# Side-chain choices for a helical minibinder against Rrp4

A phenylalanine on a loop is the landmark of this site on Rrp4, an exosome complex component from Methanothermus fervidus. Both helices of a 78-residue minibinder gathered around its ring.

Target sequence: MLFVKERDIVVPGEKLAGNDYIAGRGTFIEEDKIYSSVVGLVSIKGKRIEVIPLQGKYIPKKNDSVIGKVVDVKFARWIVDIRSPYSAILPVSEVIDKGKKNLEEIFGIGDTLFLKIIEVDEVKKVKLGLHEGGPIKLEGGTLAYITPSKVPRVIGRKGSMIKMLKKLTNCEILLGQNGVIWVKGDKKMEEIVKRALEMIDREAHTSGLTDRVKEFIIRSIE

Starting binder sequence: GADEILEAELEEDIEDILREIPGAYRRIRNVRARARAAGGMTPALQDELDRLQFLVGFLYNQLAKARRILARVRRRMQ

All structures were computed, and each change in binding was a prediction model's judgment of the interface rather than a measurement.

At the start, binder L10 and D13 on helix 1 and Q62, K65, A66 and I69 on helix 2 surrounded target F75. Helix 2 also covered target V92, I96 and L103 and reached the loop carrying K98, while helix 1 presented acidic side chains to target R77.

## Round 1: D13S/D16F/R51K

Binder D13 lay against target F75, D16 formed a salt bridge with target R77, and R51 rested on target K98. Replacing all three brought a predicted gain, and the variant became the current lead.

F16 spread across target A76, R77, I89 and P91, and neighboring binder I17 reached A76 too. S13 stayed against target F75, and K51 touched target I96 as well as K98. Covering a largely nonpolar patch probably outweighed the lost salt bridge, although no substitution was tested alone.

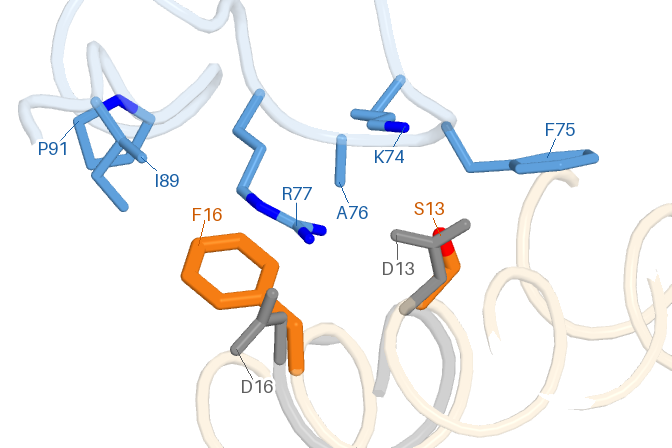
D16F and D13S, with old side chains in gray, new ones in orange, and target residues including F75, R77, I89 and P91 in blue. Throughout, dashed lines are the polar contacts of just the one model drawn; the description keeps to bonds found in a majority of the models.

## Round 2: K51Y/F54E

On helix 2, binder K51 touched target I96 and K98, and F54 also leaned on K98. The variant underperformed the current lead in silico.

Y51 hydrogen-bonded to the backbone of target S93, and both new side chains met target I96. However, binder R27 lost its own bond to that backbone, F16 left target P91, and L55 left target V92. Accommodating the pair may have disturbed the wider interface.

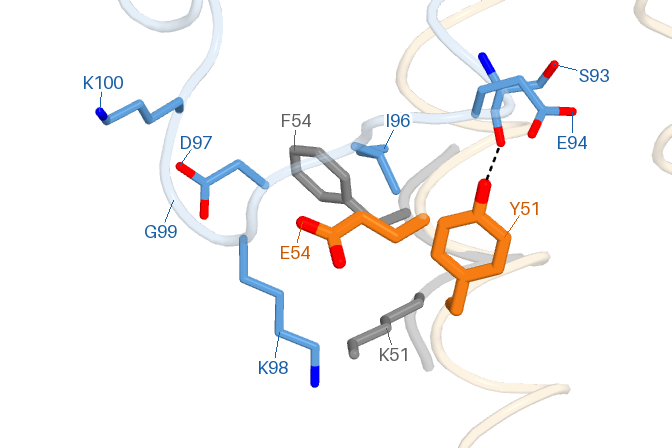
F54E and K51Y beside target S93, I96 and K98.

## Round 3: F54Q/F58Y

Binder F54 sat against target K98, and F58 against target V92, K101 and L103. Making both more polar was predicted to be harmful.

Q54 only grazed target G99, while Y58 retained target V92 and L103. Binder K51 shifted from target K98 to a salt bridge with D97, and helix 1 lost contacts with target F75 and R77. Poorer packing is a plausible cause, but neither substitution can be singled out.

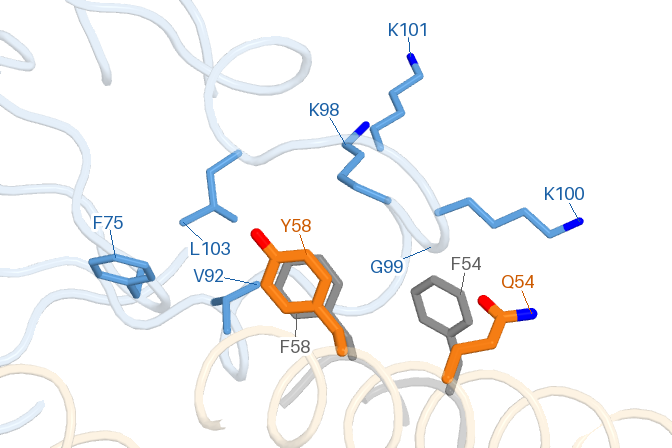
F58Y and F54Q with target V92, K98, G99 and L103.

## Round 4: F54H/F58M/I69A

The same two binder phenylalanines, facing target K98 and the V92 patch, were replaced along with I69, which bordered target F75. The combination was predicted to be harmless, and the current lead stayed.

H54 hydrogen-bonded to the backbone of target D97 and K100. M58 kept only target V92, binder Q62 picked up target L103, and A69 had no lasting contact. The new polar bonds may have offset the reduced nonpolar coverage.

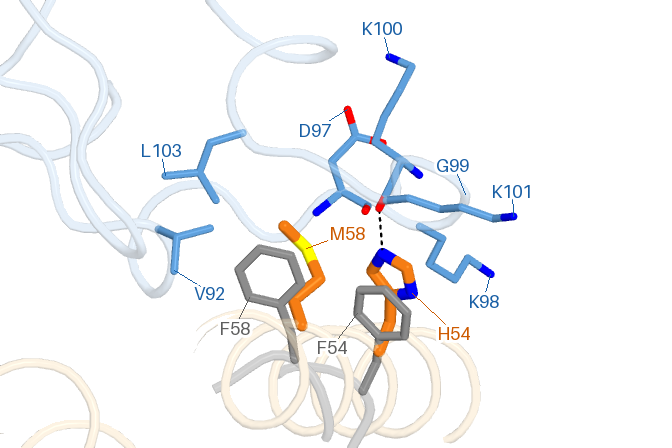
F58M and F54H near target V92, D97, K100 and L103.

## Round 5: F54H

Binder F54, resting on target K98, was changed alone. There was neither a predicted gain nor a loss, so the substitution was not retained.

H54 exchanged that contact for a hydrogen bond to the backbone of target K100. This loop apparently accepted a polar ring about as readily as a nonpolar one.

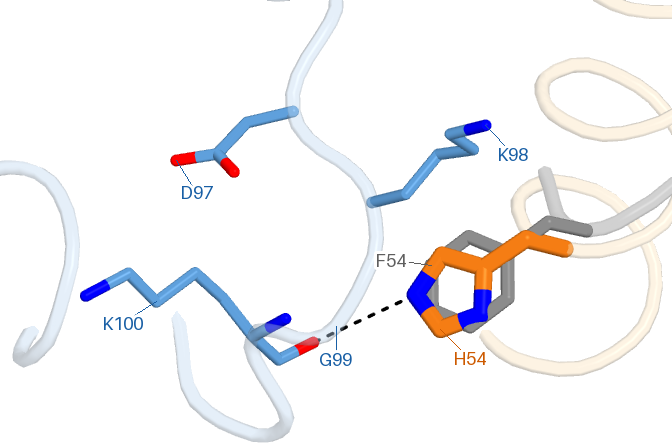
F54H alongside the target loop from D97 to K100.

## Round 6: L55Y/K65M

Binder L55 sat on target V92 and S93, while K65 flanked target F75. Their replacement produced a large predicted loss.

The binder could not be placed reliably, leaving no new contacts to interpret. Tyrosine may have been too bulky where leucine met the target helix, though K65M could also have contributed.

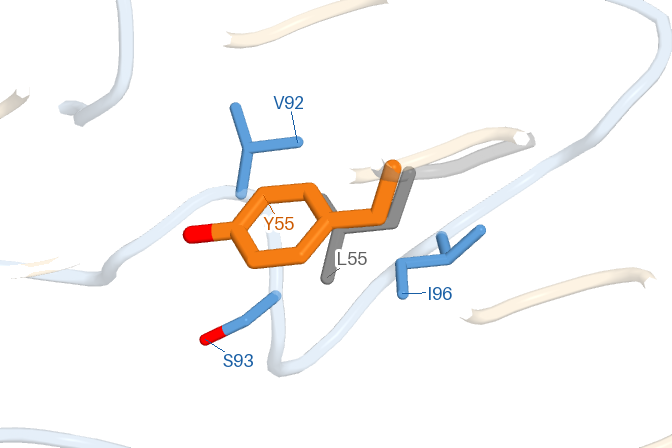
L55Y with target V92, S93 and I96.

## Round 7: F54H/I69A

This pair altered binder F54, against target K98, and I69, against target F75. It slightly outperformed the current lead in silico, and both substitutions were carried forward.

H54 remained on target K98, while A69 made no consistent contact. Since F54H alone had been neutral, the small advantage may have come from I69A or from the pairing. Alanine favors helices, but the contacts did not explain the result.

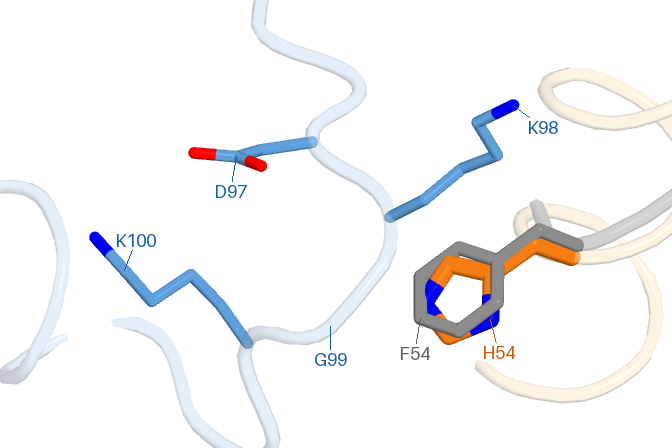
F54H next to target D97, K98, G99 and K100.

## Round 8: E20W/L52I/Q62F

Binder E20 hydrogen-bonded to target S93, and L52 brushed target I96. Binder Q62 both lay against target F75 and hydrogen-bonded to its backbone. The three substitutions were predicted to be very harmful.

No dependable binding arrangement emerged. Phenylalanine cannot reproduce glutamine's side-chain hydrogen bond, and two large rings may have crowded the interface.

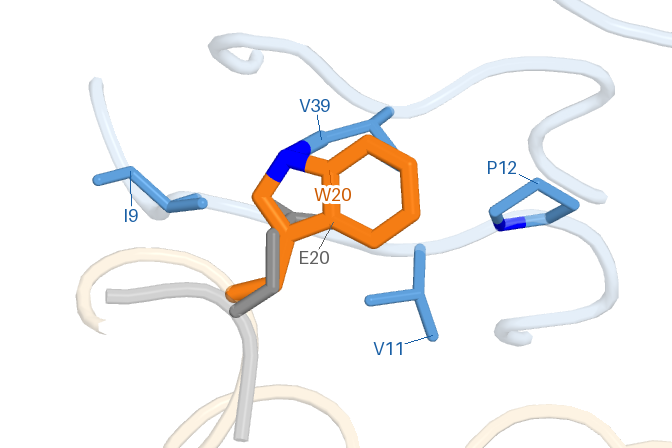
E20W, with the old binder overlaid on the new pose and target I9, V11, P12 and V39 drawn.

## Round 9: L59F/K65W/A66Q

Binder L59 lightly touched target A76 and V92, and K65 and A66 lined the space around target F75. Enlarging all three gave a large predicted loss.

The modelled placement was too uncertain to assign contacts. A likely reading is that this face of helix 2 had too little room for so much added volume.

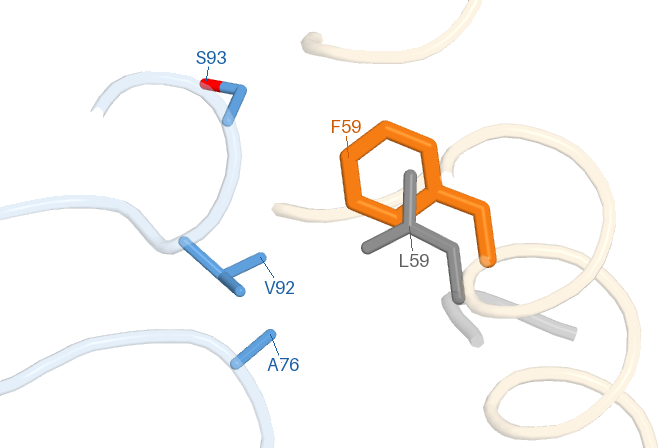
L59F with target A76, V92 and S93.

## Round 10: E20L/K51M/Q62K

Binder E20 and Q62 supplied hydrogen bonds to target S93 and the F75 backbone, respectively, while K51 lay along target I96 and K98. In silico, the variant underperformed by a wide margin.

Its position on the target was unresolved. Removing an acid and introducing lysine at binder position 62 may have suited this basic site poorly, although K51M could share the responsibility.

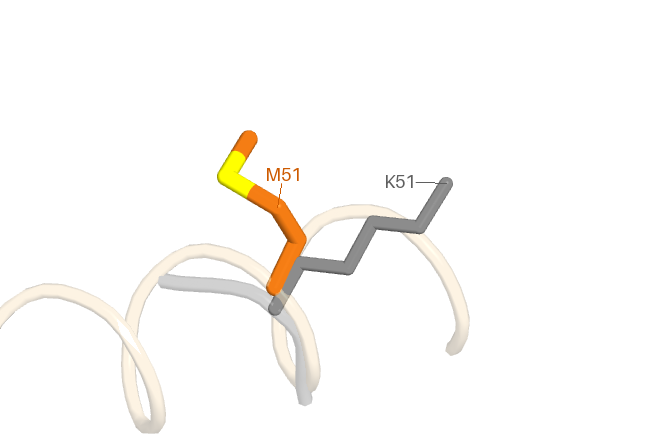
K51M, with the old binder overlaid on the new pose and no target residue near enough to draw.

## Round 11: E20A/F58M/Q62E

Binder E20 and Q62, bonded to target S93 and F75, were changed together with F58, which covered target V92 and L103. This set was predicted to be harmless but did not displace the current lead.

A20 hardly reached target S93, and M58 retained only target V92. E62 hydrogen-bonded to the backbone of target A76 and touched L103, while binder D50 gained a salt bridge with target K98. The E20 bond thus looked dispensable here, perhaps because other contacts compensated.

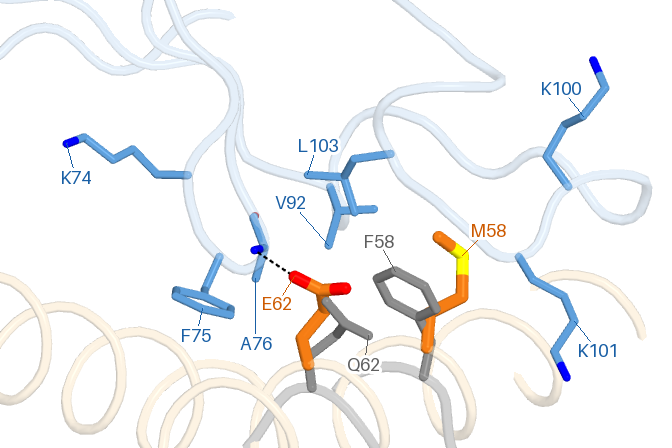
F58M and Q62E among target F75, A76, V92 and L103.

## Round 12: E9Y/F16I/K65Q

Binder E9 formed a salt bridge with target K74, F16 covered target A76, R77, I89 and P91, and K65 adjoined target F75. A large predicted loss followed their replacement.

No trustworthy pose was obtained. Tyrosine lacks the charge for that salt bridge, and isoleucine offers less reach than phenylalanine, so helix 1 may have been weakened at both positions.

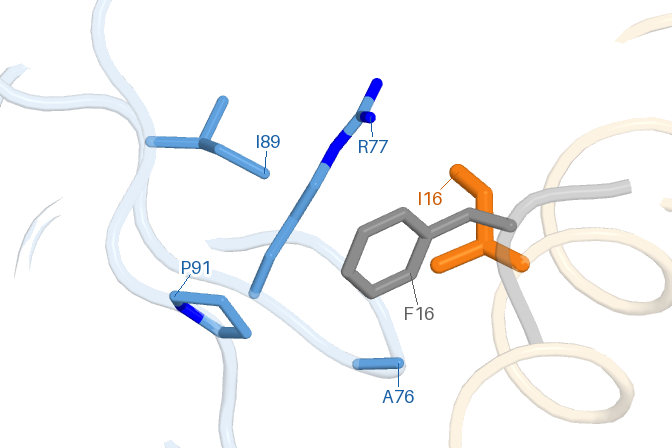
F16I with target A76, R77, I89 and P91.

## Round 13: F16Q/H54G/Q62M

Binder F16 occupied the patch around target I89 and P91, H54 touched target K98, and Q62 bonded to the target F75 backbone. The substitutions were predicted to be strongly harmful.

Q16 bonded to the backbone of target A76 and touched R77, but no longer reached I89 or P91. G54 had no stable contact, and M62 met target F75 without a hydrogen bond. Salt bridges also rearranged. Lost packing, the missing bond and glycine's tendency to loosen helices could all have mattered.

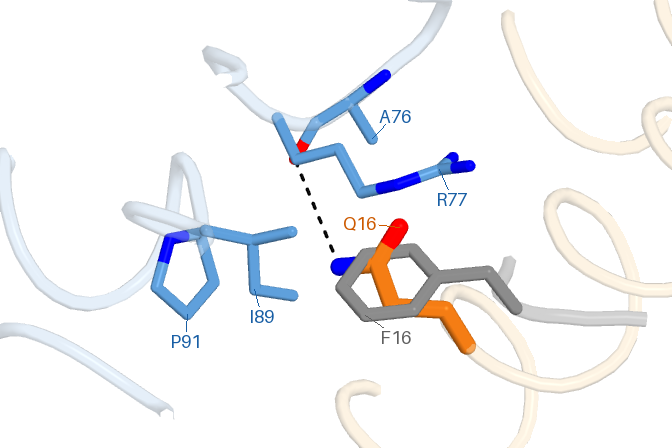
F16Q facing target A76, R77, I89 and P91.

## Round 14: K51Q/H54K

Binder K51 lay on target I96 and K98, with H54 also against K98. Moving the lysine one turn along the helix led to a predicted loss.

Q51 kept the same partners, whereas K54 only skimmed target K98. Repulsion between those lysines, or removal of the charge at binder position 51, might account for the result.

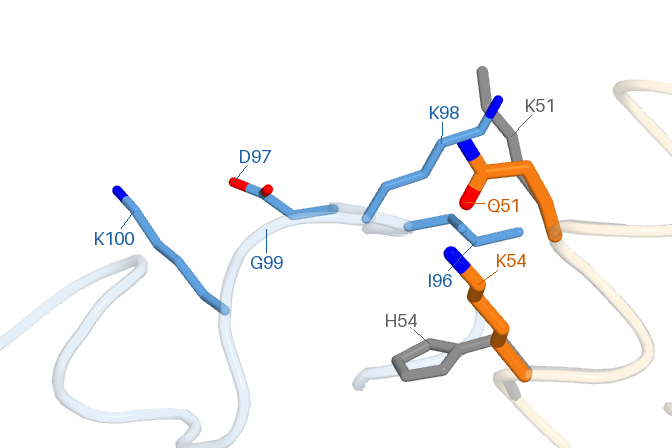
K51Q and H54K beside target I96, D97 and K98.

## Round 15: E9D

Binder E9, paired with target K74, was shortened by one methylene group. The variant outperformed the current lead in silico and took its place.

D9 made the same salt bridge, so the contacts offered no clear explanation. A shorter, less flexible acid may give up less freedom when holding the lysine.

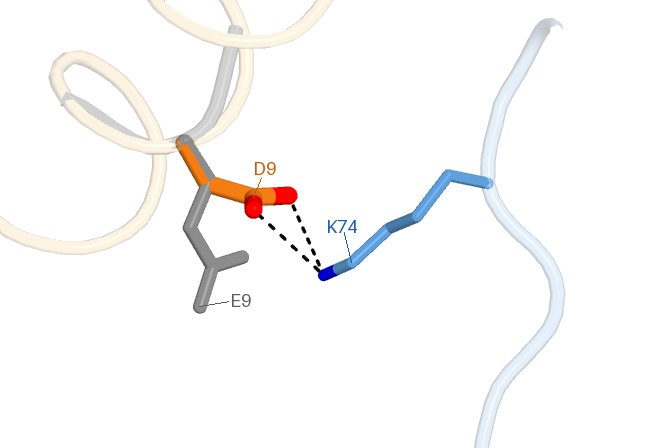
E9D opposite target K74.

## Round 16: S13D/F16N

Binder S13 touched target F75 and hydrogen-bonded to R77, while F16 spanned target A76, R77, I89 and P91. Changing the pair was predicted to be harmful.

D13 gained a salt bridge with target R77, which was also the only partner left to N16. Binder D9 and E12 lost their bridges to target K74 and R77. As in round 13, a polar residue at binder position 16 left the nonpolar patch uncovered, which probably contributed.

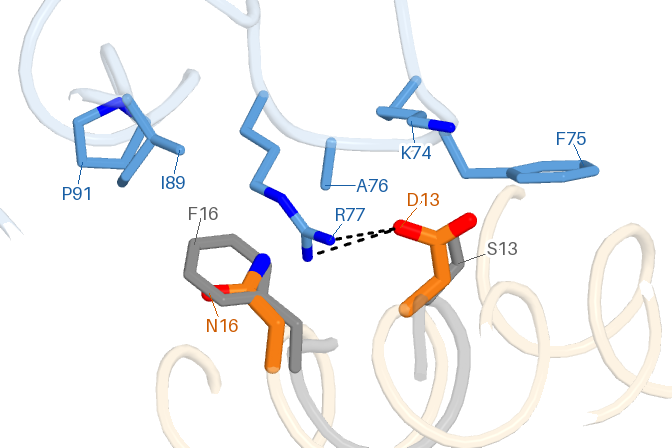
F16N and S13D with target K74, F75, R77, I89 and P91.

## Round 17: K51W

Binder K51, lying along target I96 and K98, was replaced alone. The tryptophan variant underperformed in silico.

W51 retained both partners and added target S93, so lost contact was not the apparent cause. Every variant that replaced this lysine with a neutral residue showed a predicted loss, suggesting that positive charge near target D97 was useful. Only this round isolated the position, however, and ring bulk may also have mattered.

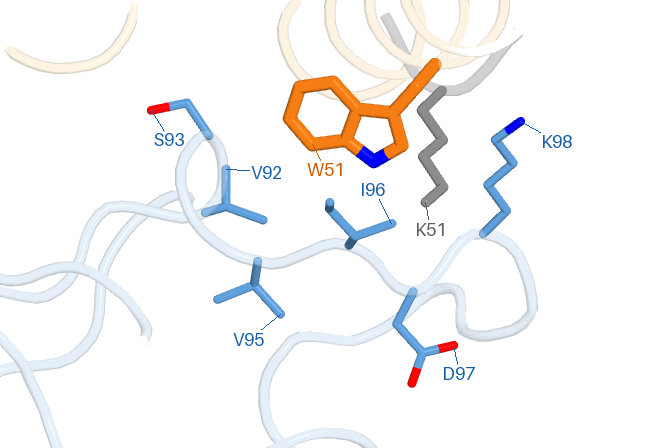
K51W near target S93, I96, D97 and K98.

## The resulting design and the site's preferences

The best design came from round 15. It carried E9D/D13S/D16F/R51K/F54H/I69A and far outperformed the start in silico, with a confidently predicted interface.

Final binder sequence: GADEILEADLEESIEFILREIPGAYRRIRNVRARARAAGGMTPALQDELDKLQHLVGFLYNQLAKARRALARVRRRMQ

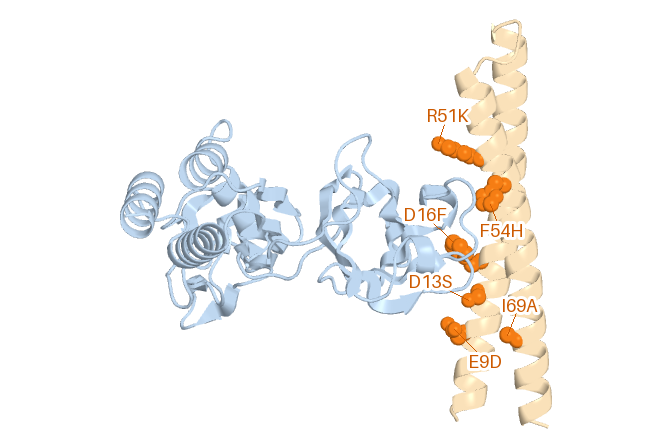
The whole final complex, with the target in pale blue, the binder in pale orange, and side chains that differ from the start as orange spheres.

On binder helix 1, the predictions favor phenylalanine at position 16 over target A76, R77, I89 and P91, although it was never varied alone. They prefer aspartate to glutamate at position 9, opposite target K74. Around target F75, they favor keeping binder L10, S13, K65 and a small A66, with glutamine or possibly glutamate at 62 to bond to the target backbone. Binder position 69 can be alanine.

Further along the site, they favor binder L55 and F58 over the nonpolar surface around target V92, lysine at 51, and histidine or phenylalanine at 54. They argue against tryptophan at binder position 51 and, on evidence from combined substitutions only, against smaller or polar residues at 16, added bulk at 55, 59, 65 and 66, and nonpolar or basic residues at 62.